Target, an OB domain-containing protein from a Candidatus Pacearchaeota archaeon: MPDEIKKRFTAFKLSLGLLSQGTIDFEQERFSRLILNNKEIVRVNIIATVVDKFVNEQGSYASVTIDDGTGNIRVKVFSDNIAMLKDLQLGDTLLVIGLLRHYNNELYILPEIIKQVDPRWLLARKLELQKEYGPSYETAMQKDTMSKASKPPQSSLSASSHTLSSPEPEITEEKIVDFIEPKEKTLREQVLEIIKEYEKEEGIDVDKLIMSLKAPVDNINSTIIELLEEGTIFEPRPGRLRIL

Starting nanobody: QVQLVESGGGPVEAGGSLRLSCAASGRTSKLLDMAWFRQAPGKEREFLSVLDVYIPDTSIADSVKGRFTMSRDPAKITVYLQMNGLKPEDTAVYYCAAINDVYGYSPYSEDGVDDWGQGTQVTVSS

Predicted starting complex, target first:
Amino acid sequence: MPDEIKKRFTAFKLSLGLLSQGTIDFEQERFSRLILNNKEIVRVNIIATVVDKFVNEQGSYASVTIDDGTGNIRVKVFSDNIAMLKDLQLGDTLLVIGLLRHYNNELYILPEIIKQVDPRWLLARKLELQKEYGPSYETAMQKDTMSKASKPPQSSLSASSHTLSSPEPEITEEKIVDFIEPKEKTLREQVLEIIKEYEKEEGIDVDKLIMSLKAPVDNINSTIIELLEEGTIFEPRPGRLRIL
Amino acid sequence: QVQLVESGGGPVEAGGSLRLSCAASGRTSKLLDMAWFRQAPGKEREFLSVLDVYIPDTSIADSVKGRFTMSRDPAKITVYLQMNGLKPEDTAVYYCAAINDVYGYSPYSEDGVDDWGQGTQVTVSS
């Protein structure tokens, strides 16, 4: 027997419509793999056309949206890997080999290889997939299917509780409320500001923080818990809070 | 291939909090996830938390949910484990882990880990 060597997952040749038919499997509340036709899919081999390109202002993130006529998906790159998308233009035909990832109800590709190829590869791939999968390879894009994770919303670590931002807009409105910029900070901002003011004193006691705010105690406690779970603040000893 | 340097372990009283840090260096361009594991005396290594190094996508084991939180420094490849409400049963060696690729193993088990830190001891006194 040869020594055990880690092997890469198969990069499955798929259409983007086929990806939408897969069932997302989670492990420890994170994306693990896509289950499609009794196959466990983590790596993909996609041929598709660039239909959108985005680069953030800081140059720390970029993406292209690729479309193969059966669906679309984003290909995302970060940090030093942004160079992989540098020369891509709308209308380019790409071969993309990479990992499936999932975040915020979005399935995307983290690329290992991106190669510009002749547009005729789109037809060749279509015929190849039609032979292997039959009519199902042409499933129309469904905007919810790639991100339809049945993950329980217990991901308190995600910090995106549904709706915390409600400096309650008043309907006392006279007519100008549409234009008024609220000056008042959110509870989250108020909590952080107070903890930050006590940095030279190595933090603030939770009781003192609570007494410094006019919000309901339950809301303050929930905010503290969220900040602790995010790692924005920490508790060097019981009952004391400090900025990380 | 990825070098992991851990810090922040030590003694702490029950009910207290402690923050572990792990800095990654070396060939980090292919780094996907970083994780925390721990190993109590006489026990197998236990998964605690994993985080995508680029986006705020984390998971945490049920046994520590609500008490432990994993986070990252967006400017550096550094992750943290914030441990609150510590109990004597949290006493263990805590390991940082790097996952560079998915080689057919679960990233939530030690088989899926590509590189390990040296470990840092956490001791919770009663």

The site spans the target's positively charged N-terminal segment (Lys6 to Phe9), the stretch from Glu27 to Arg30, and strands bearing Phe78, Leu99, Arg101 and Tyr103. Numbering runs sequentially along each chain, with no antibody scheme. All structures and binding effects are computed, not measured, and may be mistaken.

The first variant puts serine in place of Asp33 in CDR1 and alanine in place of Val102 in CDR3. The aspartate forms salt bridges with target Arg30 and Arg101, and the valine rests against target Phe9. With both installed, the nanobody is predicted to be an inferior binder. The pose shifts, Ser33 hardly reaches the arginines, and Ala102 meets Phe9 through a backbone hydrogen bond. Lost charge pairing and lost hydrophobic bulk could each contribute.

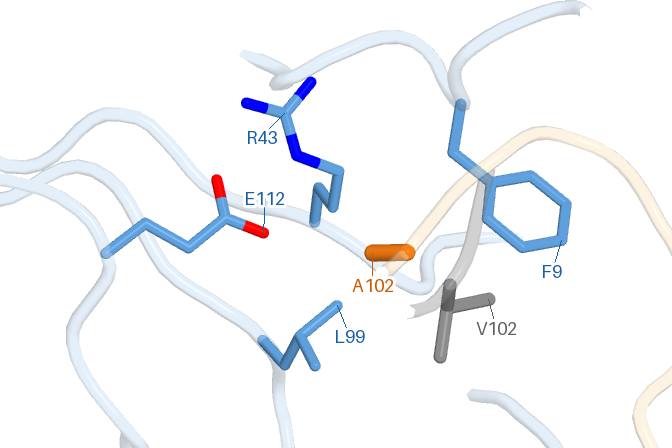
Alanine (orange) in place of Val102 (gray, overlaid on the new pose), with target Phe9, Arg43 and Leu99 in blue. Dashes in these pictures mark polar contacts in a single prediction; some don't hold up in repeat predictions, and the text doesn't count them.

Next come valine in place of Ile55, a CDR2 residue lying against target Phe78 and Tyr103, and glutamate in place of CDR3's Tyr108, which contacts target Glu27 and Gln28 and hydrogen-bonds to the Glu27 backbone. Modelled with the target, this variant appears much weaker. No reliable pose emerges. An acid beside Glu27 may be repelled, though the pair does not isolate that effect.

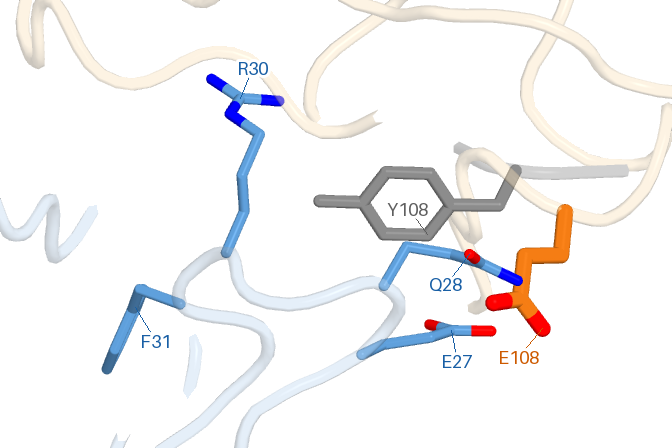
Glutamate in place of Tyr108, overlaid on the earlier pose near target Glu27 and Gln28.

Another variant has methionine in place of Leu32, which touches target Leu99 from CDR1, and valine in place of CDR3's Tyr103, which lies along target Lys6, Lys7 and Arg8. Against the running best, still the starting design, it is predicted to be a far poorer binder. Its placement is too uncertain for contacts to explain why.

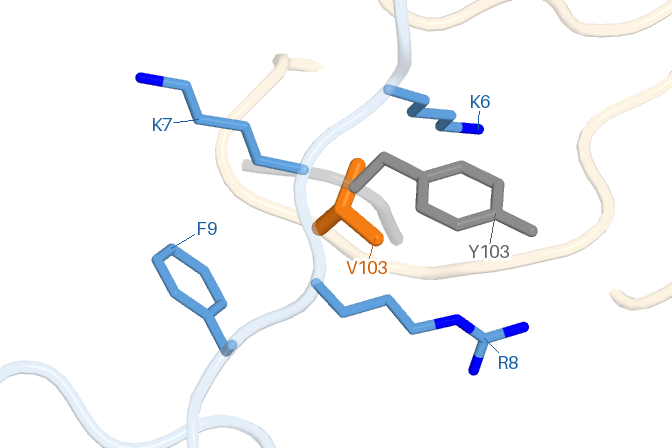
Valine in place of Tyr103, with target Lys6, Lys7, Arg8 and Phe9.

Glutamate in place of Asp52, the CDR2 partner of target Arg101, is combined with leucine in place of Val102, the contact for target Phe9. The computed effect is strongly unfavorable, and no dependable pose results. Both replacements keep their chemistry but add length, so space may be tight at either position.

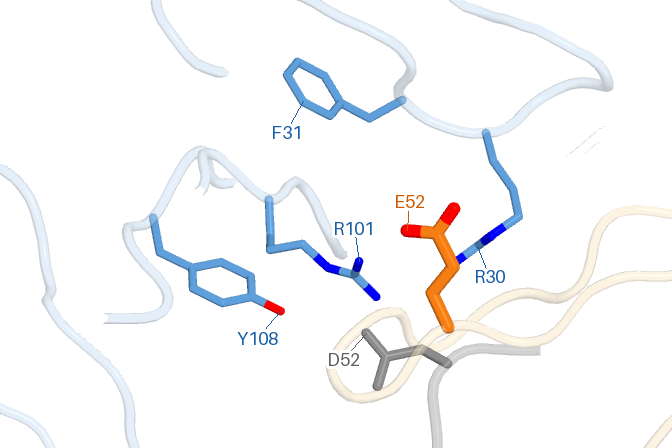
Glutamate in place of Asp52, overlaid on the earlier pose near target Arg30 and Arg101.

Glutamate in place of Asp52, again altering the bridge to target Arg101, is now paired with threonine in place of the binder's Tyr103, which lines target Lys6 to Arg8. If these are applied, binding is expected to fall sharply. The complex is again unresolved. The shared glutamate becomes a suspect, although it is never tested alone.

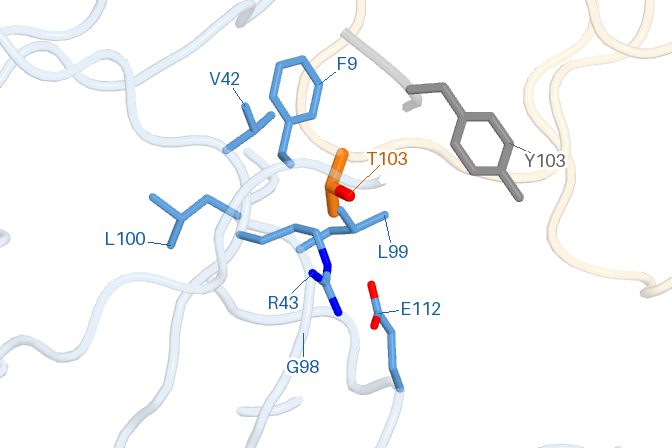
Threonine in place of Tyr103, overlaid on the earlier pose with target Phe9, Val42, Arg43 and Leu99.

Serine in place of Asp57 changes a CDR2 residue that touches target Tyr103 and forms a salt bridge with target Arg30. With it installed, the nanobody is predicted to be an inferior binder. In a shifted pose, serine still touches Tyr103 and hydrogen-bonds to Arg30, suggesting that a neutral hydrogen bond cannot substitute for the charge pair.

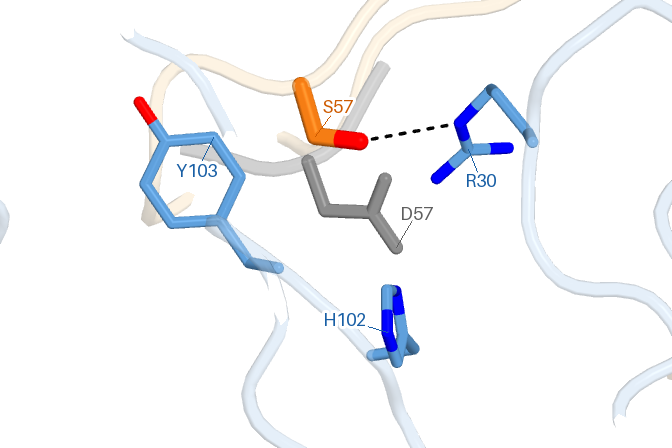
Serine in place of Asp57, with target Arg30, His102 and Tyr103.

In CDR3, glutamine in place of Tyr103 accompanies glutamate in place of Gly104. The tyrosine runs along target Lys6 to Arg8, while the glycine only grazes target Lys7 and Phe9. The modelled variant appears stronger and becomes the running best. The pose moves, with Gln103 against Lys6 and Glu104 against Lys7. An acid plausibly suits this basic segment, but neither replacement can be credited separately.

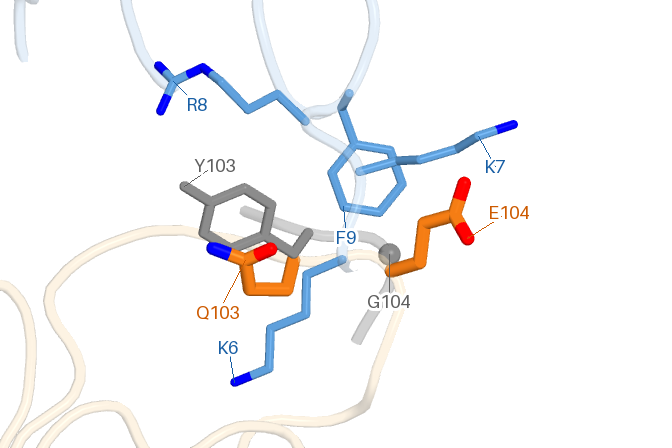
Glutamine in place of Tyr103 and glutamate in place of Gly104, with target Lys6 to Phe9.

Valine in place of Ile55 returns alone, at the contact with target Phe78 and Tyr103. Against the running best, it is predicted to make a better binder, and it is kept. Valine touches the same aromatic rings, so the contacts do not explain the gain; the smaller side chain may simply fit more easily. This points toward glutamate at binder position 108 as the earlier liability, although the background differs.

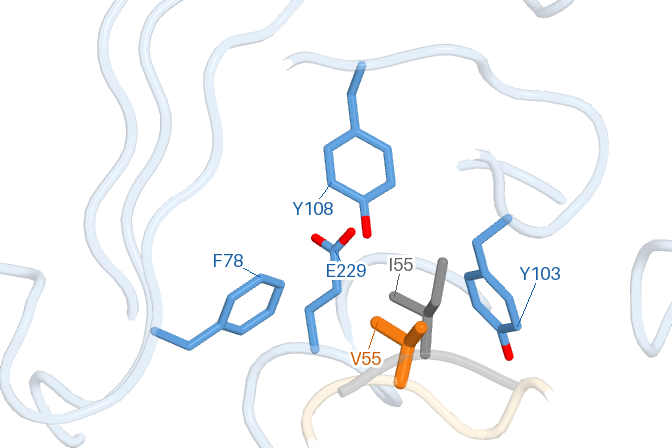
Valine in place of Ile55, with target Phe78, Tyr103 and Tyr108.

Glutamate in place of Asp101 lengthens a CDR3 acid that bridges to target Arg8 and Arg43 while sitting close to target Glu112. The computed effect is about neutral, and aspartate stays. Glutamate keeps the Arg8 bridge but loses both the Arg43 bridge and the proximity to Glu112, changes that may cancel.

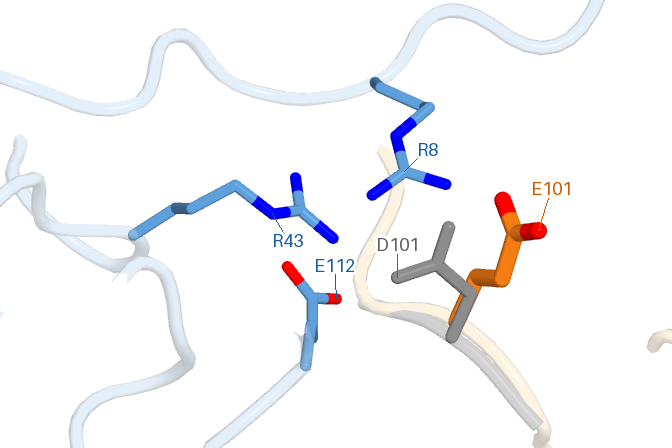
Glutamate in place of Asp101, with target Arg8, Arg43 and Glu112.

Tyrosine in place of Gln103 is tried with threonine in place of Gly112, both in CDR3. The glutamine contacts target Lys6, which the glycine only brushes. If both are applied, binding is expected to rise, and this becomes the running best. The restored tyrosine reaches Lys6 and Arg8, while Thr112 makes little contact. Binder Asp101, Tyr105 and Pro107 also settle against target Arg8, Lys6 and Glu27, respectively. The loop may be better seated, through either replacement or both.

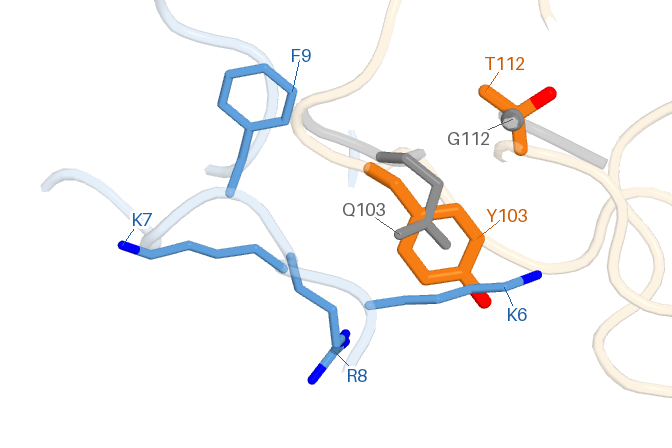
Tyrosine in place of Gln103 and threonine in place of Gly112, with target Lys6 to Phe9.

The next variant has glutamate in place of Asp57, the partner of target Arg30, and aspartate in place of Glu104, which lies against target Lys7 and Phe9 and shares a backbone hydrogen bond with Lys7. With these installed, the nanobody is predicted to be a markedly inferior binder. Glu57 touches target Tyr103 instead of Arg30, Asp104 keeps Lys7 but loses Phe9, and binder Ser59 no longer packs against target Gln28. Charge is unchanged, so reach probably matters at one or both positions.

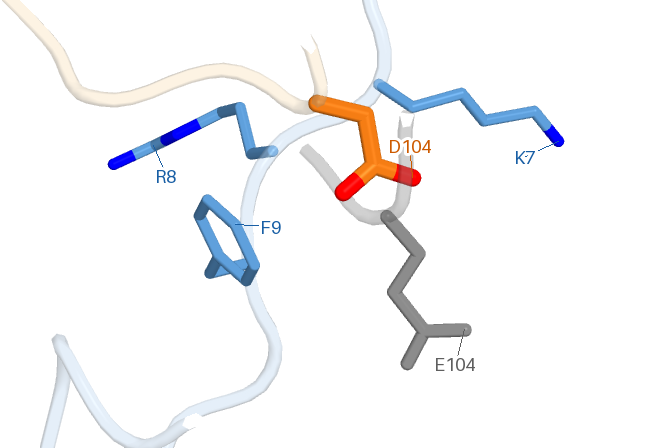
Aspartate in place of Glu104, with target Lys7, Arg8 and Phe9.

In CDR1, arginine in place of Lys30, which has no persistent contact, joins glutamate in place of Asp33, which bridges to target Arg30 and Arg101. The modelled variant seems about equal and is not kept. Glu33 preserves the bridges, suggesting tolerance for either acid. The new arginine approaches the like-charged target Arg8, and binder Ser59 loses its packing against target Gln28, without evident net cost.

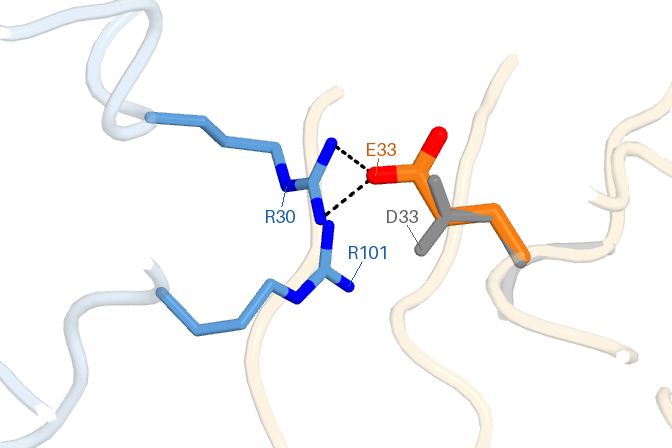
Glutamate in place of Asp33, with target Arg30 and Arg101.

Asparagine in place of Asp111 alters a CDR3 residue whose backbone hydrogen-bonds to target Lys6. Against the running best, predicted binding is essentially unchanged, and aspartate stays. The hydrogen bond survives, presumably because it does not depend on side-chain charge.

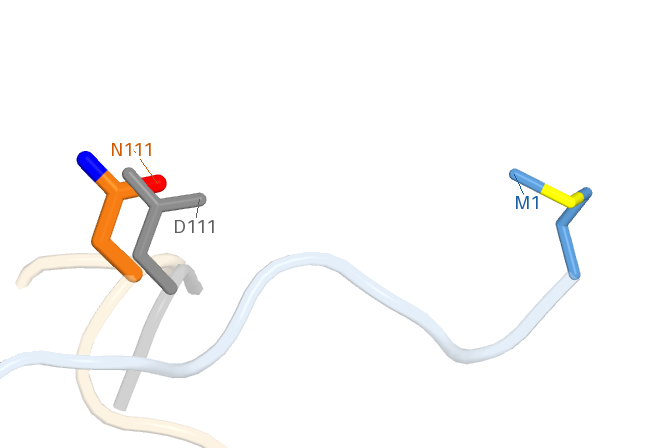
Asparagine in place of Asp111, with target Met1.

Tryptophan in place of Val55, which sits against target Phe78 and Tyr103, is paired with alanine in place of the binder's Tyr103, which contacts target Lys6 and Arg8. The computed effect is strongly unfavorable. Trp55 keeps valine's contacts, reaches target Ile210 and hydrogen-bonds to target Tyr108, but the pose shifts and Ala103 loses Arg8. Despite new backbone bonds elsewhere, binder Glu104 and Asp111 lose theirs, and Tyr105 leaves Lys6. Added bulk in CDR2, the missing ring in CDR3, or both may unseat the binder.

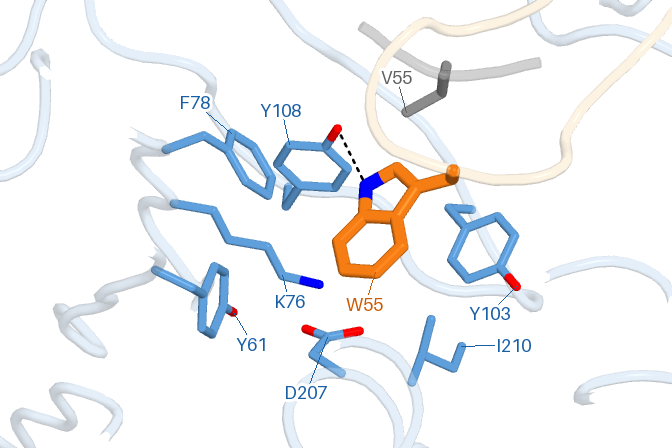
Tryptophan in place of Val55, with target Phe78, Tyr103, Tyr108 and Ile210.

The best design overall carries valine in place of Ile55, glutamate in place of Gly104 and threonine in place of Gly112. It is predicted to bind far better than the start, with a confidently modelled interface.

Final sequence: QVQLVESGGGPVEAGGSLRLSCAASGRTSKLLDMAWFRQAPGKEREFLSVLDVYVPDTSIADSVKGRFTMSRDPAKITVYLQMNGLKPEDTAVYYCAAINDVYEYSPYSEDTVDDWGQGTQVTVSS

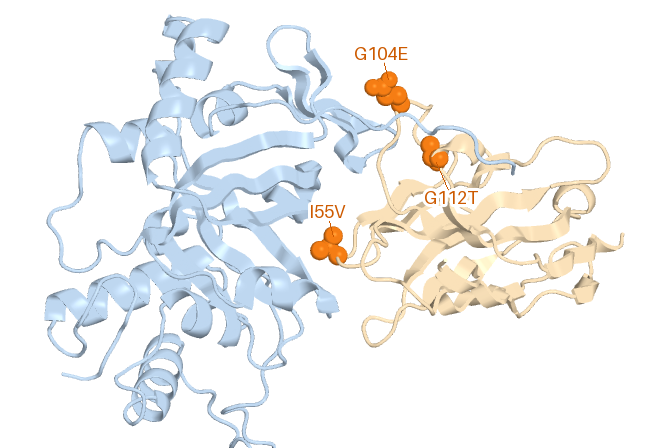
The final complex, with the target pale blue, the binder pale orange and side chains that differ from the start as orange spheres.

The predictions favor acids facing the target's arginines: binder Asp33, Asp52 and Asp57 around Arg30 and Arg101, and Asp101 beside Arg8 and Arg43. Glutamate appears tolerated at 33 and 101, whereas aspartate is the safer choice at 52 and 57. Against target Phe78 and Tyr103, they favor a compact valine at 55. In CDR3, the preferred combination is Val102, Tyr103, Glu104 and Thr112 along the target's N-terminal segment, with Tyr108 against target Glu27 and Gln28. Binder Tyr103 is not indispensable, since glutamine there is compatible with a predicted gain, and the charge at 111 seems unimportant.

The clearest thing to avoid is serine at 57. Paired replacements also counsel caution about removing the acid at 33, adding one at 108, placing a large ring at 55, resizing 102, or shortening 103 or 104.